# Substitutions in an antibody Fv against a YcxB family protein

The target is a YcxB family protein from Enterobacteriaceae.

Target sequence: MLRLKINRSYIEQVMKIGSSRFFWNNIKKTYRKQGFLFIQTKENRCIIIPERVFKNEEETEKLYNFVKEKIAQNTME

Starting Fv, numbered sequentially along each chain: VH: QVQLQESGAGLVKPSETLSLTCGVAGGSFSGYYWSWIRQPPGKGLEWIGEINHRGTTYYNPSLKSRVTISVDTSKSQFSLKLSSVTAADTAVYYCARISKEGTSAYQILYWGQGTLVTVSS VL: DIQMTQSPSILSASVGDRVTITCRASQSIFIELAWYQQKPGKAPTLVIYDASKLQSGVPSRFSGTESGTEFTLTISSLQPDDFATYYCQQHEYDTMTFGQGTKLEIK

Every structure here is predicted, and every binding outcome is inferred from those models rather than measured.

## Light-chain p.Tyr93Phe

The p.Tyr93Phe variant shows essentially unchanged predicted binding, and the starting design remains the reference. Either CDR-L3 ring rests against target Ile6, Lys62, Leu63 and Phe66, and the backbone hydrogen bond to Ile6 persists. The hydroxyl appears dispensable.

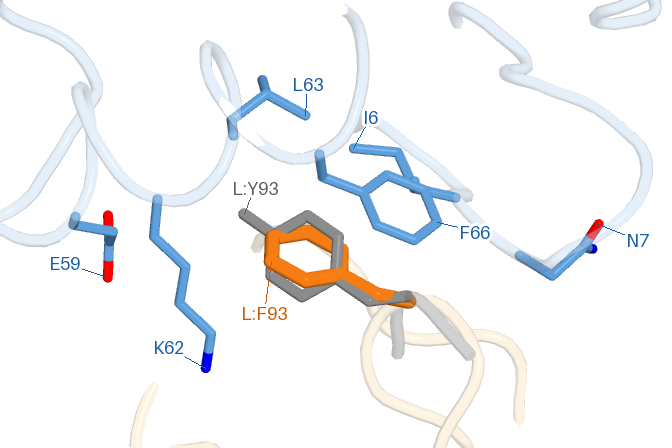
Light-chain p.Tyr93Phe, with the old side chain gray, the new one orange, and target residues including Ile6, Leu63 and Phe66 blue. Throughout, dashed lines are the polar contacts of just the one model drawn; the text counts only contacts that most of the models share.

## Heavy-chain p.Tyr106Gly

When p.Tyr106Gly is applied, binding should stay about level, so the reference stands. The CDR-H3 tyrosine hydrogen-bonds to target Asn7 and Ser9 and lies against Asn7, Arg8 and Tyr10, whereas glycine makes no lasting contact. New hydrogen bonds from CDR-L1 may compensate.

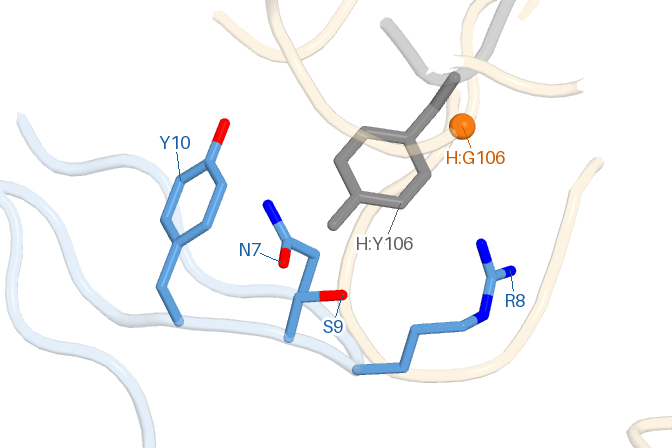
Heavy-chain p.Tyr106Gly beside target Asn7, Arg8, Ser9 and Tyr10.

## Light-chain p.Glu92Leu

In predicted binding, p.Glu92Leu is a large improvement and becomes the reference. The CDR-L3 glutamate sits near the like charge of target Glu59, while leucine packs against Ile6 on a target strand. Light-chain Ser28 and Gln27 gain hydrogen bonds to target Glu59 and Lys62, respectively. Relief of repulsion and added hydrophobic contact probably both contribute, though this variant cannot separate them.

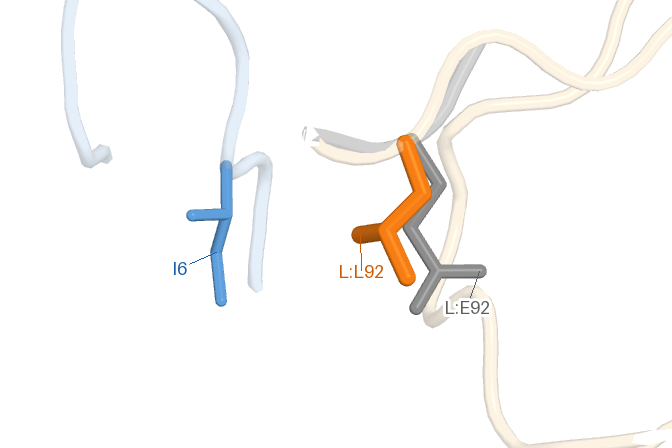
Light-chain p.Glu92Leu beside target Ile6.

## Light-chain p.Phe30Ala

Once p.Phe30Ala is in the sequence, affinity is expected to be lower, so phenylalanine stays. Its ring reaches from CDR-L1 to target Leu4, Ile6 and Phe54. Alanine touches target Arg3 and Leu4 and bonds to the Leu4 backbone, but loses Ile6 and Phe54. A methyl group seems too small to cover this hydrophobic patch.

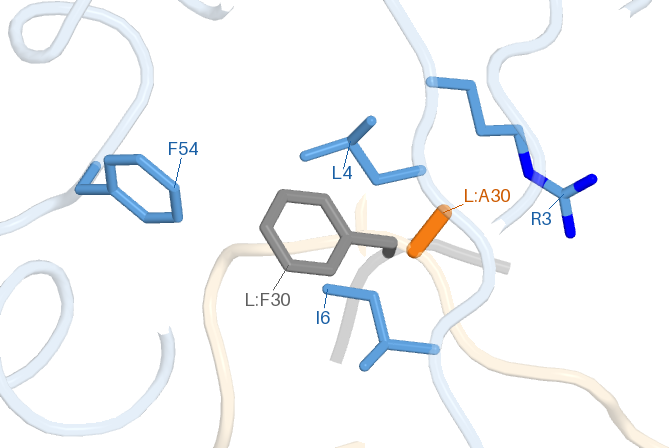
Light-chain p.Phe30Ala with target Arg3, Leu4, Ile6 and Phe54.

## Light-chain p.Glu32Asp

The p.Glu32Asp variant shows improved modelled binding, and the substitution joins light-chain Leu92 in the reference. Both CDR-L1 acids lie against target Lys5 and hydrogen-bond to the Ile6 backbone, but aspartate gives up a bond to target Asn7. The contacts do not explain the gain. Possibly the shorter side chain costs less flexibility to hold in place.

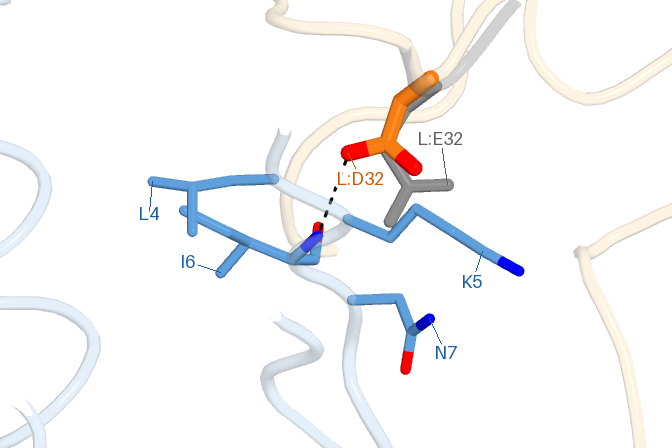
Light-chain p.Glu32Asp alongside target Leu4, Lys5, Ile6 and Asn7.

## Heavy-chain p.Tyr58Phe

With p.Tyr58Phe applied, predicted binding holds roughly steady, and the reference is kept. The CDR-H2 ring still leans on target Arg8 but loses its hydrogen bond to Lys70, suggesting that this bond adds little.

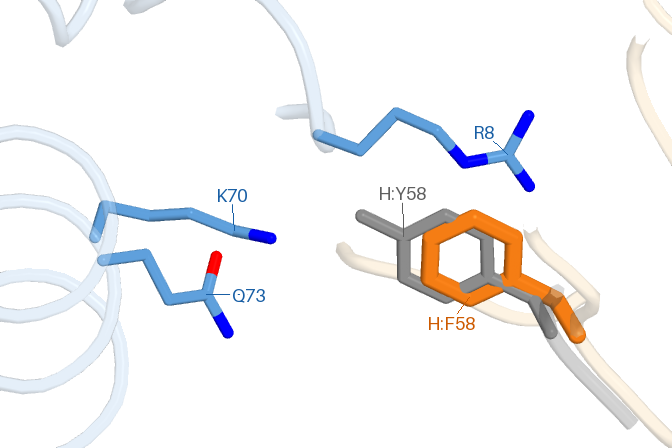
Heavy-chain p.Tyr58Phe near target Arg8, Lys70 and Gln73.

## Light-chain p.Tyr93Glu

In computed binding, p.Tyr93Glu is a large step backward and is not retained. The reference tyrosine makes backbone hydrogen bonds with target Ile6 and Arg8 and nestles between Ile6 and the helix bearing Lys62, Leu63 and Phe66. The variant cannot be placed reliably on the target, so its contacts are unknown. A carboxylate is probably costly to bury on this largely nonpolar surface.

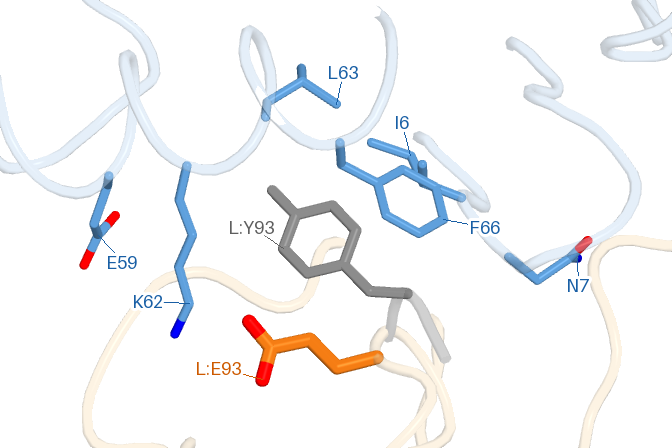
Light-chain p.Tyr93Glu laid onto the reference pose, with target Ile6, Lys62, Leu63 and Phe66.

## Light-chain p.Tyr93Lys

Once p.Tyr93Lys is present, predicted affinity is far lower, and tyrosine stays. Lysine keeps the backbone bond to target Ile6 but packs only against Phe66, and CDR-L1 loses its hydrogen bonds to target Glu59 and Lys62. Since both charges fare badly and phenylalanine is tolerated, the site appears to favor an uncharged aromatic ring.

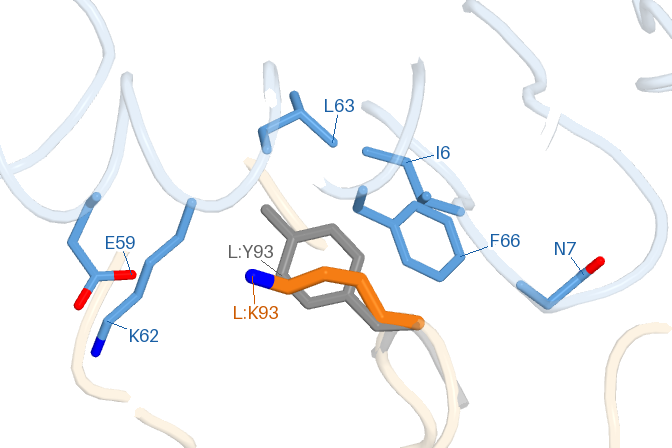
Light-chain p.Tyr93Lys with target Ile6, Lys62, Leu63 and Phe66.

## Heavy-chain p.Thr103Tyr

The p.Thr103Tyr variant shows much the same computed binding and is not carried forward. Either CDR-H3 residue hydrogen-bonds to target Arg21 through its backbone, which may explain why the side chain matters little.

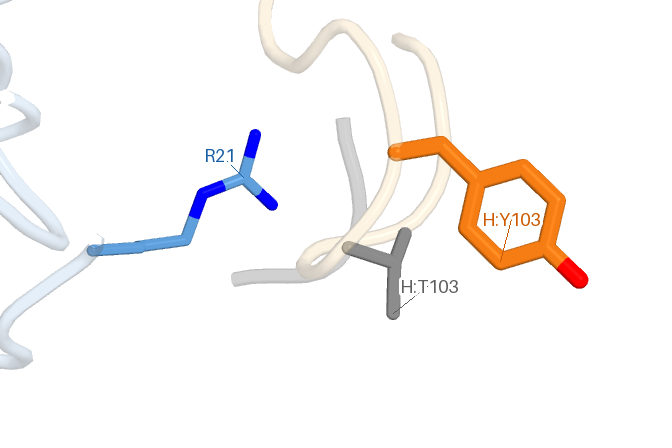
Heavy-chain p.Thr103Tyr near target Arg21.

## Heavy-chain p.Tyr106Gly with light-chain Asp32 and Leu92

When p.Tyr106Gly is applied to the current reference, binding is expected to remain similar, and the reference stands. Contacts with target Asn7, Arg8 and Ser9 disappear, including the Ser9 hydrogen bond. This time nothing is gained elsewhere, suggesting that the tyrosine contributes little despite its visible contacts.

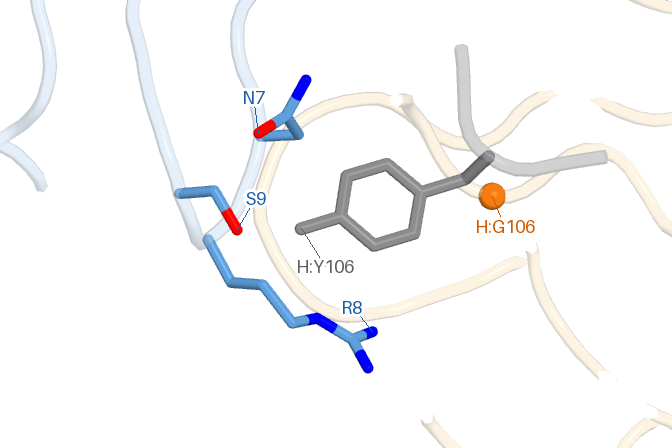
Heavy-chain p.Tyr106Gly beside target Asn7, Arg8 and Ser9.

## Heavy-chain p.Tyr58Asn

In modelled binding, p.Tyr58Asn is neither a gain nor a loss, so tyrosine remains. Asparagine only grazes target Arg8 and lacks the bond to Lys70. The ring, like its hydroxyl, appears optional.

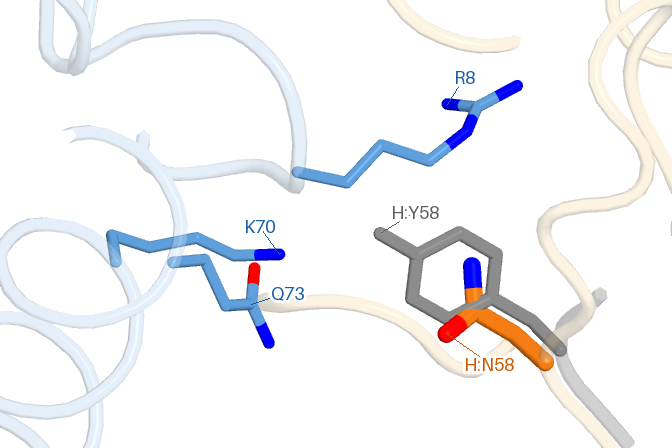
Heavy-chain p.Tyr58Asn near target Arg8, Lys70 and Gln73.

## Light-chain p.Phe30Met

With p.Phe30Met in the sequence, affinity is predicted to fall, and the reference is kept. Methionine retains target Leu4 and Phe54 and adds Val53, but like alanine it misses Ile6. Hydrophobicity alone seems insufficient, and a broad, rigid ring may span the patch better.

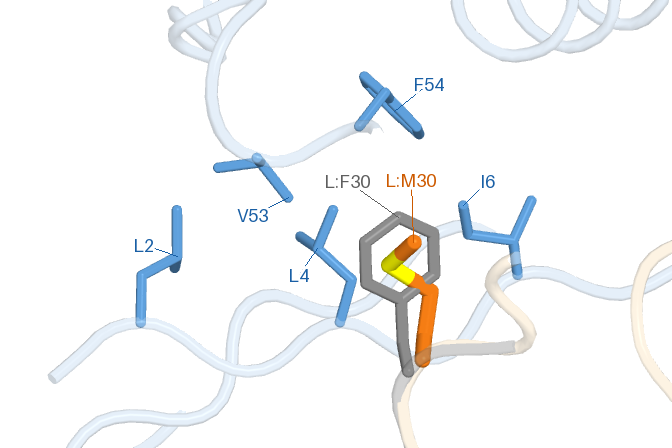
Light-chain p.Phe30Met with target Leu4, Ile6, Val53 and Phe54.

## Heavy-chain p.Glu101Asp

The p.Glu101Asp variant shows no clear change in predicted binding and is set aside. The CDR-H3 glutamate merely brushes target Ser9, while aspartate hydrogen-bonds to it. Such a bond may do little more than replace one to water.

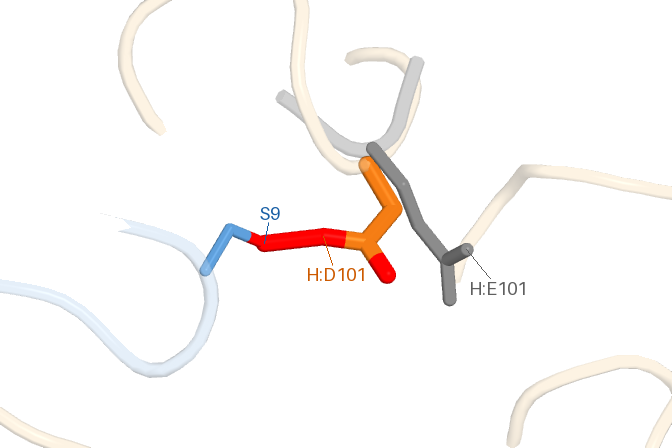
Heavy-chain p.Glu101Asp beside target Ser9.

## Heavy-chain p.Ala105Gly

When p.Ala105Gly is applied, modelled binding persists about unchanged, and alanine stays. This CDR-H3 residue lightly touches target Lys5 and Tyr10. Glycine gains a backbone hydrogen bond to Tyr10 as heavy-chain Ser104 loses one, plausibly an even exchange.

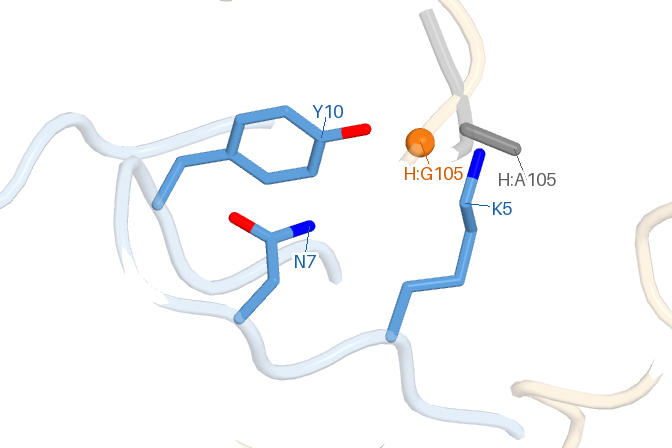
Heavy-chain p.Ala105Gly with target Lys5, Asn7 and Tyr10.

## Heavy-chain p.Gly102Ser

In predicted binding, p.Gly102Ser is on a par with the reference and does not replace it. The CDR-H3 glycine's backbone bond to target Arg21 gives way to glancing contact with Arg21 and Phe23. A new hydrogen bond from light-chain Ser52 to target Arg3 may offset the loss.

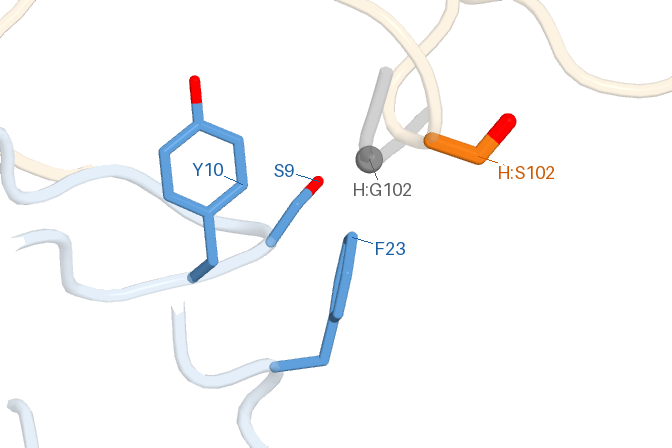
Heavy-chain p.Gly102Ser near target Ser9, Tyr10 and Phe23.

## Light-chain p.Asp32Phe

Once p.Asp32Phe is introduced, expected affinity is far lower, so aspartate is retained. The small acid fits against target Lys5 and bonds to the Ile6 backbone, whereas the variant yields no dependable model of the complex. Phenylalanine's side chain cannot make that bond and may crowd the target strand.

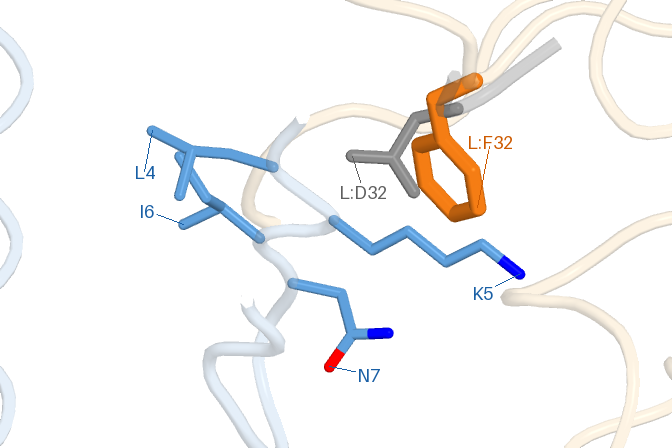
Light-chain p.Asp32Phe with target Leu4, Lys5, Ile6 and Asn7.

## Heavy-chain p.Tyr106Leu

The p.Tyr106Leu variant shows about equal computed binding, leaving the reference in place. Leucine keeps contact with target Asn7 and Arg8 but loses Ser9. As with glycine, the result points to a permissive position.

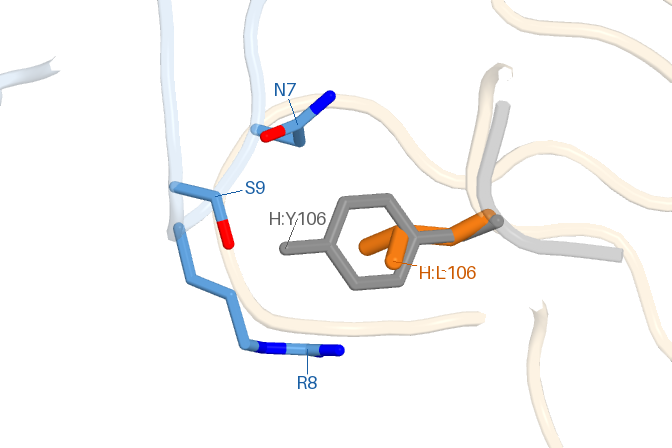
Heavy-chain p.Tyr106Leu beside target Asn7, Arg8 and Ser9.

## Light-chain p.Glu32Asp/p.Glu92Leu

The best design overall carries light-chain p.Glu32Asp/p.Glu92Leu. It is predicted to bind far better than the start, with a confidently modelled interface.

Final sequence: VH: QVQLQESGAGLVKPSETLSLTCGVAGGSFSGYYWSWIRQPPGKGLEWIGEINHRGTTYYNPSLKSRVTISVDTSKSQFSLKLSSVTAADTAVYYCARISKEGTSAYQILYWGQGTLVTVSS VL: DIQMTQSPSILSASVGDRVTITCRASQSIFIDLAWYQQKPGKAPTLVIYDASKLQSGVPSRFSGTESGTEFTLTISSLQPDDFATYYCQQHLYDTMTFGQGTKLEIK

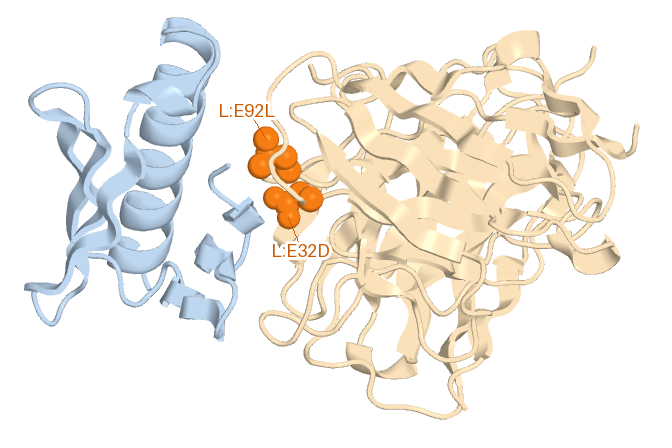
The whole complex, with the target pale blue, the Fv pale orange, and light-chain p.Glu32Asp/p.Glu92Leu as orange spheres.

## What this target wants from a binder

The predictions favor a light chain gathered around target Ile6. This calls for an aromatic ring at light-chain position 93 against the target helix, phenylalanine at 30 across the hydrophobic patch, leucine at 92, and a short acid at 32 beside target Lys5. They disfavor an acid at light-chain 92 near target Glu59, either charge at 93, alanine or methionine at 30, and a bulky ring at 32.

Salt bridges link light-chain Glu66 and Asp50 and heavy-chain Glu50 to target Arg3, Lys5 and Arg8, respectively, although no variant tests their value. Heavy-chain positions 58, 101, 102, 103, 105 and 106 tolerate the substitutions tried without clear predicted benefit. The models thus favor attention to light-chain shape and charge over adding single hydrogen bonds from the heavy chain.